The target was a pyridoxamine 5'-phosphate oxidase N-terminal domain-containing protein from Sphaerotilus.

Target sequence: MAPLTSSDAFSATPSLPLSRLDGELLTMLCARSTAALGTLTDSGEVSLSMVPYAIDTASGTFVILISGLAAHTRQLQAHPRASLLVCDSEDQADNVHALARVSLDVEADWPIVDSEDAQAASATYLARHPAAELLTQLPDFRWVRLRPLQARHVAGFGAARTLDQSRLSALIQNNPDQRRWI

The starting design was a 66-residue minibinder: MSNLDLEKWVKDNKSEITKMIVEVFSKMAKKSKSKAFKEMVEELVEAKDKPNLPDLMEKKIDTLPI

Modelled complex:
């Protein structure tokens, strides 16, 4: 008869299991690396551009690197509320109407040049996009943190939901492991 | 940096900034396998000392995800 043993395998772990939809959202956000960025022009019209992004799980923000010469940079500075759209690849879709996607309402925050915050943004972005290293030498390029305020997640037919800011922040910040996606 | 500070700084220094961008893009083009990117950079290099470089650079930046 084997002796009774105690094992830490049964200890309470503070993290909660991800729901399937939460796991699918995080998997998509980590697997994709570009988003459509929606900004407002000076006349209040909608403008779309595309940006690579990285996710800083410590702060719960999306990091982008943009040029002072780009129209979306001026627009985002003039009106810091913006939208991001991330979508799964059409290559794997049987039906494009069921493509998983998320739209996020975001607000821009501009790390101070050469600050610790800018250095953290740089490290996050370059870990995801190492080919961008030389762009960081340019004097008109700026790090921007896009802070999620709300998201509308469509996982497929009949699987739509809204996530508020606190829920989005918790999902991103509590799941930093890239293998967290089931 | 405030919105006014970056926009004003870019406006006041646009010629110098665009010449610096050409230099960095030239380094990237040497490492790139993209024919389209190399061709874009060759066009920018040909314009480096011409008065239209800033306008050309804005047009090219608009085609990039930055």
């Amino acid at each position: 008869m084997a002796p009774l043993t105690s094992s830490d395998a049964f200890s309470a772990t503070p993290s909660l299991p991800l729901s399937r939809l939460d796991g699918e959202l995080l998997t998509m956000l980590c697997a994709r690396s570009t988003a459509a960025l929606g900004t407002l022009t000076d006349s209040g019209e909608v403008s779309l551009s595309m940006v690579p992004y990285a996710i800083d799980t410590a702060s719960g923000t999306f990091v982008i690197l943009i040029s002072g010469l780009a129209a979306h940079t001026r627009q985002l500075q003039a009106h810091p509320r913006a939208s991001l759209l991330v979508c799964d690849s059409e290559d794997q879709a049987d039906n494009v109407h069921a493509l998983a996607r998320v739209s996020l309402d975001v607000e821009a925050d501009w790390p101070i040049v050469d600050s610790e915050d800018a250095q953290a943004a740089s490290a996050t972005y370059l870990a995801r996009h190492p080919a961008a290293e030389l762009l960081t030498q340019l004097p008109d390029f700026r790090w921007v943190r896009l802070r999620p305020l709300q998201a509308r997640h469509v996982a497929g037919f009949g699987a739509a939901r809204t996530l508020d800011q606190s829920r989005l922040s918790a999902l991103i910040q509590n799941n930093p492991d890239q293998r967290r996606w089931i | 940096m405030s919105n006014l500070d970056l926009e004003k700084w870019v406006k006041d220094n646009k010629s110098e900034i665009t010449k610096m961008i050409v230099e960095v893009f030239s380094k990237m083009a040497k490492k790139s396998k993209s024919k389209a990117f190399k061709e874009m950079v060759e066009e920018l290099v040909e314009a480096k000392d011409k008065p239209n470089l800033p306008d050309l650079m804005e047009k090219k930046i608009d085609t990039l995800p930055i």

The target site comprised strand residues Met50 to Pro52, the stretch from Leu65 to Gln77, and a helix and loop leading through Leu134 to Arg142. The binder met it with its first and third helices and C-terminal tail. All structures and outcomes here were computed, and no affinity was measured. Each candidate was made from, and compared with, the best design so far, called the incumbent.

The first candidate was E7D/V10Q/I61F. Binder Glu7 had rested on target Arg74, Val10 on Gly68 and Leu69, and Ile61 on Leu69 and Ala70. Predicted binding was much weaker, and no reliable pose emerged. Polarity or extra bulk beside target Leu69 may have been responsible.

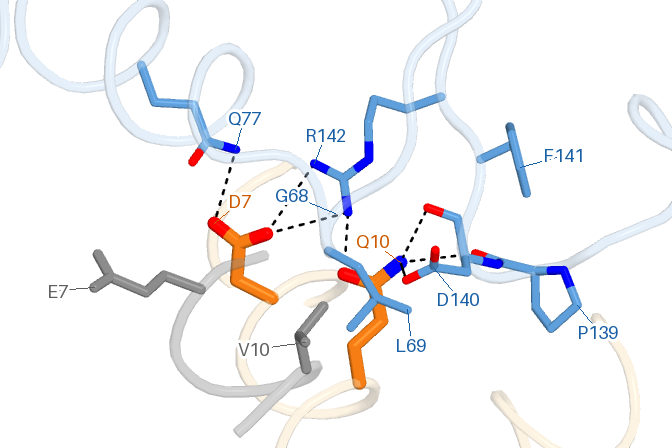
V10Q and E7D near target Gly68, Leu69 and Gln77, with old side chains gray, new ones orange and target residues blue. The close-ups each come from a single predicted structure, whose polar contacts are dashed; a bond that most other predictions lack is treated as absent in the text.

In N3S/L6S/P65W, binder Asn3 had contacted target Gln77, Leu6 had contacted Gln77 and Arg142, and Pro65 had lain against Met50 and Pro52. The combination was computed to be unfavorable. Binder Ser6 hydrogen-bonded to target Arg142 and Trp65 additionally reached Thr34, but these gains apparently did not offset the reduced packing along the first helix.

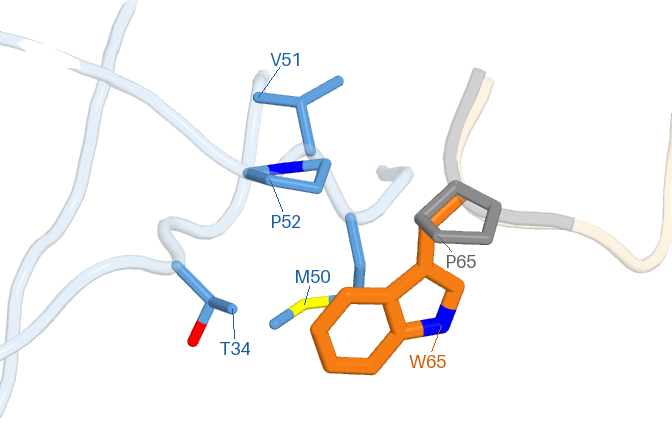
P65W with target Thr34, Met50, Val51 and Pro52.

D62E/P65G/I66F altered the binder's C-terminal end. Asp62 had no persistent contact, Pro65 lay on target Met50 and Pro52, and Ile66 touched Phe141 and formed a backbone hydrogen bond to His72. Predicted binding was stronger, and this candidate became the incumbent. Binder Phe66 kept those interactions, added packing on target Leu65 and Leu135, and formed a backbone-to-backbone hydrogen bond with Ser67. Glu62 and Gly65 made only glancing contacts. The ring plausibly filled a hydrophobic recess, although this candidate did not separate the three replacements.

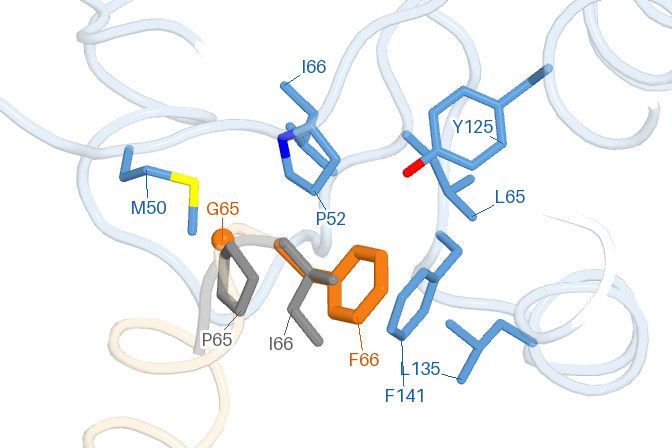
I66F and P65G with target Met50, Pro52, Leu65, Leu135 and Phe141.

W9F replaced a binder tryptophan that lay against target Pro139 and Asp140. The predicted effect was positive, and the replacement was carried forward. Phe9 packed on Pro139 alone, while binder Leu6 regained target Gln77 and binder Asn3 lost contacts with Gln77 and Trp110. The smaller ring may have let the helix settle better, but the contacts offered no clear explanation.

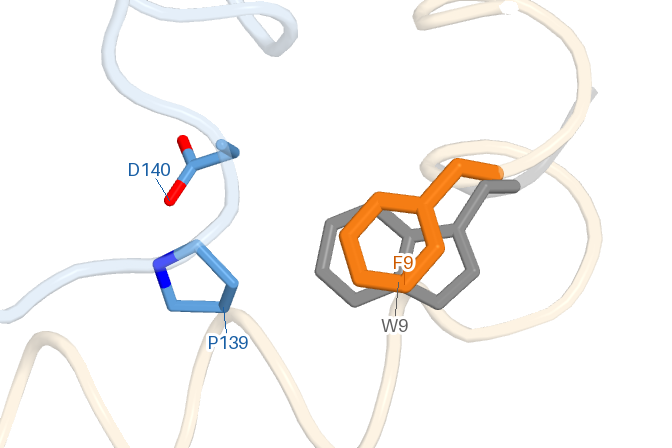
W9F beside target Pro139 and Asp140.

Next came E7L/T18S/F66I, where binder Glu7 had touched target Arg74, Thr18 had touched Leu69, and Phe66 had sat among Leu65, Leu135 and Phe141. This candidate was expected to be a weaker binder. Leu7 reached target Arg74 and Gln77, but Ser18 only grazed Leu69, and binder Ile66 lost Leu65, Leu135 and the Ser67 hydrogen bond. The poorer fit of the tail was a likely contributor.

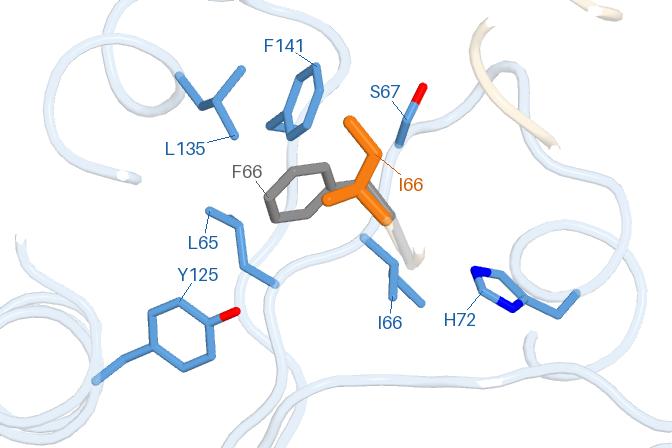
F66I among target Leu65, Ser67, His72, Leu135 and Phe141.

S2T/V10I/I17Q changed binder Ser2, which had no lasting contact, Val10, on target Gly68 and Leu69, and Ile17, on Asp140. The predicted effect was strongly negative. Ile10 retained only Gly68, Gln17 scarcely reached Pro139 and Asp140, and binder Leu6 and Glu7 also lost contacts. A larger residue at position 10 or a polar one at 17 may have unseated the helix.

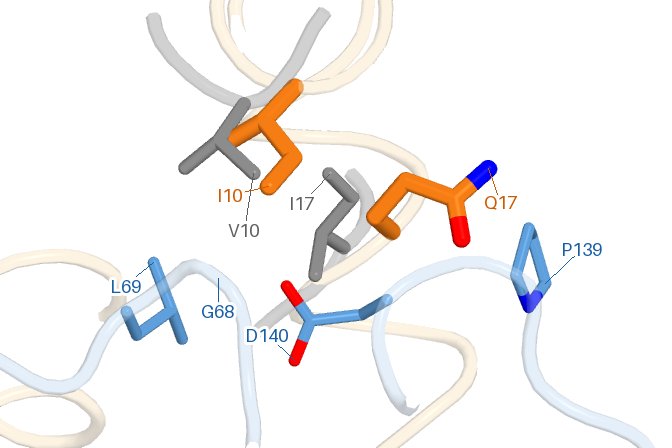
V10I and I17Q with target Gly68, Leu69, Pro139 and Asp140.

In M1K/M28L/F66H, binder Met1 had made no regular contact, Met28 had covered target Leu134 and Leu135, and Phe66 had occupied its recess. Predicted binding weakened. Leu28 and His66 preserved their predecessors' contacts, and His66 added a hydrogen bond to the target Leu65 backbone, though binder Thr18 and Val24 lost some packing. Burying a polar ring among hydrophobic side chains may have cost more than the bond returned.

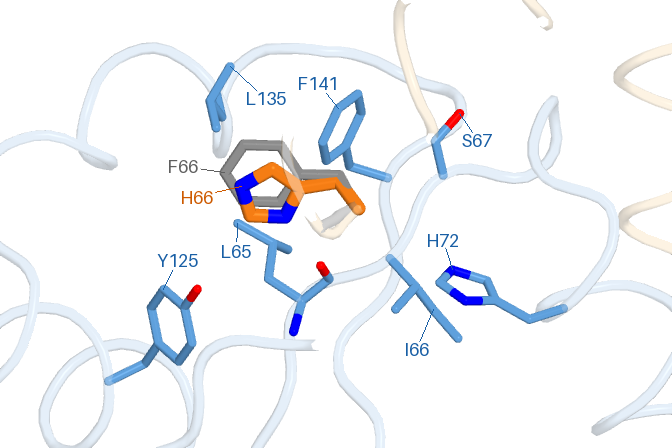
F66H among target Leu65, Ser67, His72, Leu135 and Phe141.

M1R replaced the same non-contacting binder methionine on its own. Predicted binding was essentially unchanged, and the incumbent stayed. Arg1 also made no stable contact, which probably explained the neutral result.

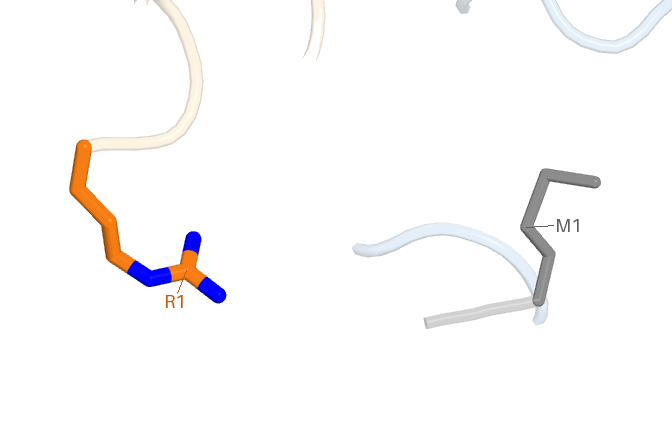
M1R, with the old binder laid onto the new pose and no target residue near enough to draw.

M1Y/L6I/I61T combined another replacement of binder Met1 with changes to Leu6, which touched target Gly68, Gln77 and Arg142, and Ile61, which now rested on Phe141. The set was computed to be highly unfavorable. Tyr1 and Thr61 made no sustained contact, Ile6 lost Gln77, and binder Lys14, Thr18 and Glu58 all left target Leu69. The smaller, more polar threonine or the branched isoleucine may have loosened the fit.

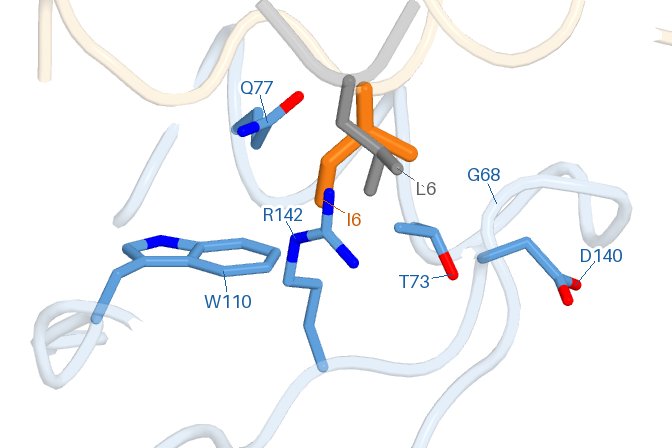
L6I near target Gly68, Gln77, Asp140 and Arg142.

K14V replaced a binder lysine that packed on target Leu69. The predicted effect was neutral, and the replacement was not kept. Val14 only brushed Leu69, suggesting that this particular contact contributed little.

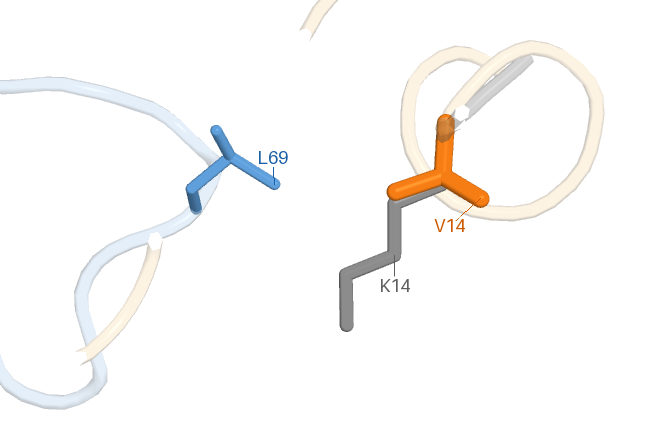
K14V beside target Leu69.

In L6F/T18V/E58I, binder Leu6 had lain on target Gly68, Gln77 and Arg142, while Thr18 and Glu58 both touched Leu69. The candidate was expected to be a stronger binder and became the incumbent. Phe6 kept Gly68 and Arg142 and exchanged Gln77 for Asp140, whereas Val18 and Ile58 met Leu69 only lightly. A flat ring may suit the surface formed by a glycine and an arginine, but the two added nonpolar residues could also have helped.

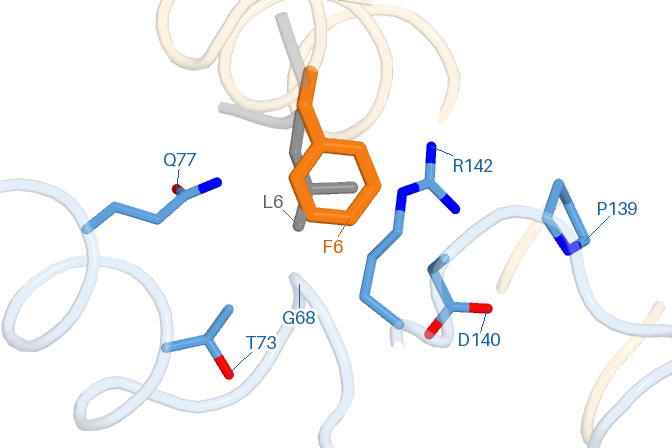
L6F near target Gly68, Gln77, Asp140 and Arg142.

F66I was then tested alone, replacing the binder ring that packed on target Leu65, Leu135 and Phe141. Predicted binding was far weaker. Ile66 kept Phe141 and the His72 hydrogen bond but lost Leu65, Leu135 and the Ser67 bond, and binder Val10, Ile61 and Glu62 lost contacts too. This isolated the contribution of Phe66 and suggested that its ring anchored the tail and helped position both helices.

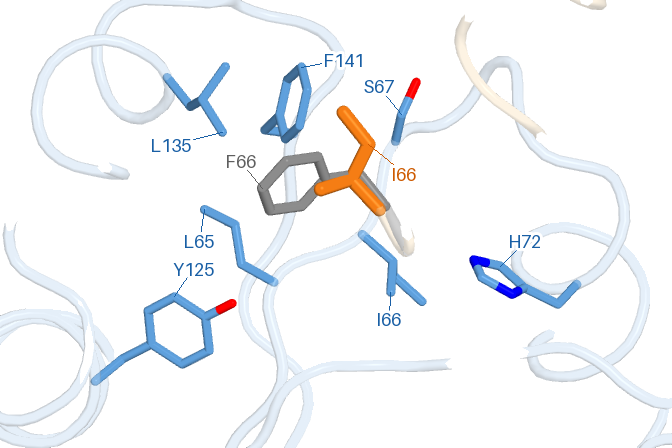
F66I with target Leu65, Ser67, His72, Tyr125, Leu135 and Phe141.

I17Y/I21R/L64F changed binder Ile17, on target Asp140, Ile21, on Leu138, and Leu64, which grazed Met50 and Pro52. The predicted effect was severely negative, and the complex could not be modelled with confidence. Crowding, or a charge placed against target Leu138, was a possible cause.

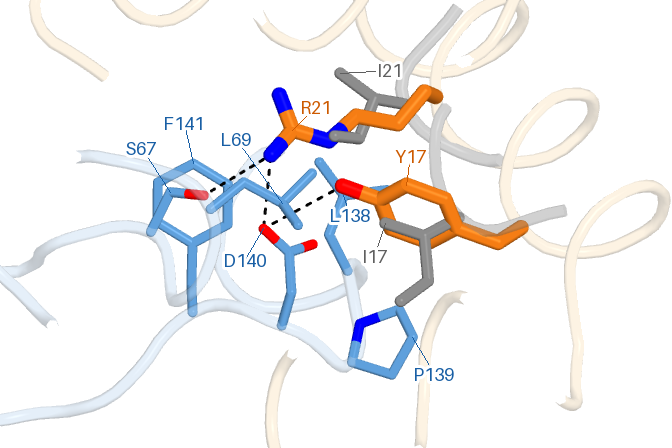
I21R and I17Y near target Leu69, Leu138, Pro139 and Asp140.

In M1F/I21W/M28A, binder Met1 had just brushed target Arg142, Ile21 had packed on Leu138, and Met28 on Leu134 and Leu135. These replacements were computed to be unfavorable. Phe1 packed on Arg142, and Trp21 spread over Ser67, Leu135 and Leu138 and hydrogen-bonded to Asp140. However, Ala28 hardly reached Leu134, binder Phe25 left target Leu135, and binder Ile61 left Phe141. The added contacts may have come at the expense of established hydrophobic packing.

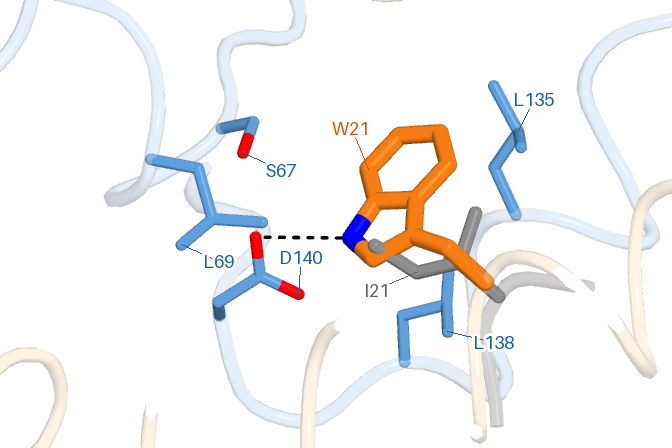
I21W with target Ser67, Leu69, Leu135, Leu138 and Asp140.

M28R/M57D/E62S replaced binder Met28, on target Leu134 and Leu135, Met57, marginally on Leu69, and Glu62, which now packed on Ala70 and hydrogen-bonded to the Ala71 backbone. Predicted binding was much weaker, with no dependable pose. Charges beside the target leucines and the shortening of binder residue 62 were both plausible causes.

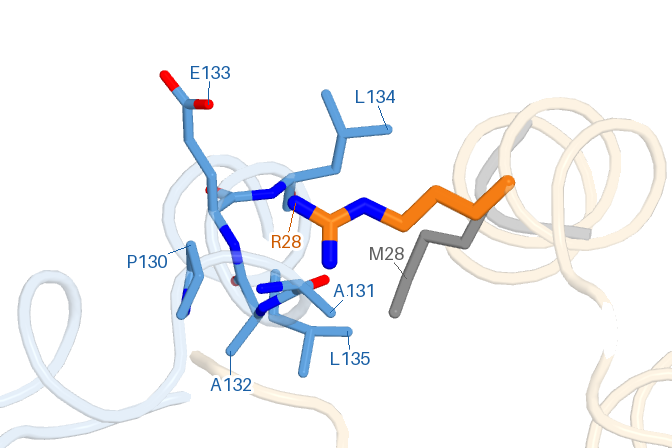
M28R near target Ala131, Leu134 and Leu135, with the variant laid onto the earlier design's pose.

In F6M/V24I/E62D, binder Phe6 had touched target Gly68, Asp140 and Arg142, Val24 had touched Leu134, Leu135 and Leu138, and Glu62 had reached Ala70 and Ala71. The candidate was expected to be a far weaker binder. Met6 and Ile24 kept those contacts and added Gln77 and Gln137, respectively, but Asp62 lost its hold, and binder Val10 and Lys14 left target Leu69. Aspartate was probably too short for the Ala71 hydrogen bond, although either other replacement could have contributed.

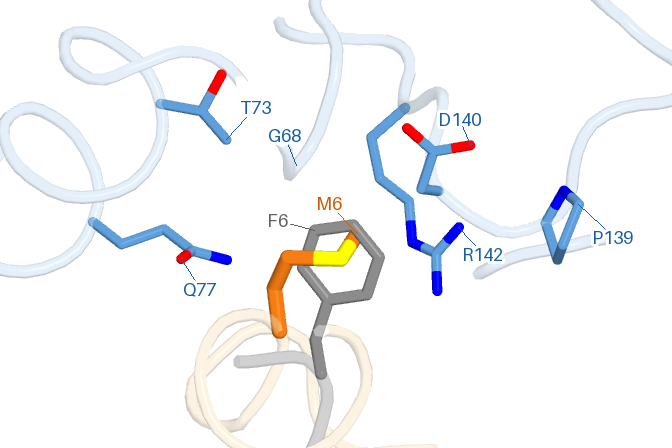
F6M near target Gly68, Gln77, Asp140 and Arg142.

The best design overall was the incumbent established by L6F/T18V/E58I, carrying L6F/W9F/T18V/E58I/D62E/P65G/I66F relative to the start. Its predicted binding was much stronger than that of the starting design, and its interface was modelled with confidence.

Final sequence: MSNLDFEKFVKDNKSEIVKMIVEVFSKMAKKSKSKAFKEMVEELVEAKDKPNLPDLMIKKIETLGF

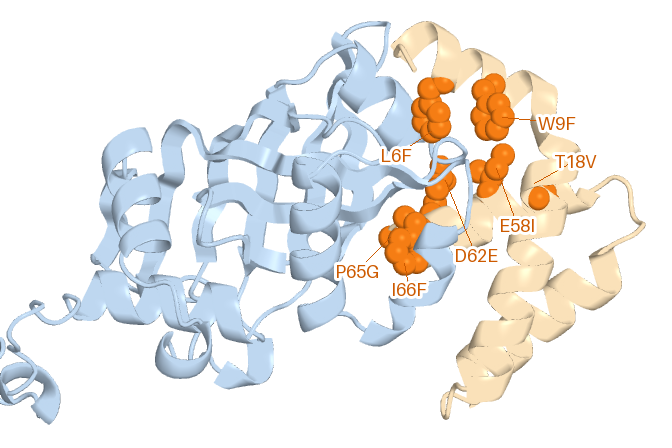
The final complex, with the target pale blue, the binder pale orange and the side chains that differ from the start as orange spheres.

The predictions most clearly favored phenylalanine at binder position 66, packed among target Leu65, Leu135 and Phe141, with backbone hydrogen bonds to Ser67 and His72. They also favored phenylalanine over tryptophan at binder position 9, against target Pro139. Evidence elsewhere came mostly from combined replacements. On the binder, it supported Phe6 over target Gly68 and Arg142, compact Val10 and Ile17 against the target loops, and nonpolar Ile21, Val24, Phe25 and Met28 along target Leu134, Leu135 and Leu138. It also supported binder Ile61 beside target Phe141 and a glutamate at 62, long enough to reach the target Ala71 backbone. Binder positions 1 and 14 tolerated the single replacements tried.

The predictions disfavored isoleucine at binder position 66 and, less certainly, histidine there, charged or polar groups against the target leucines, and extra bulk at binder positions 10, 17 and 21. New hydrogen bonds did not rescue candidates that gave up hydrophobic packing.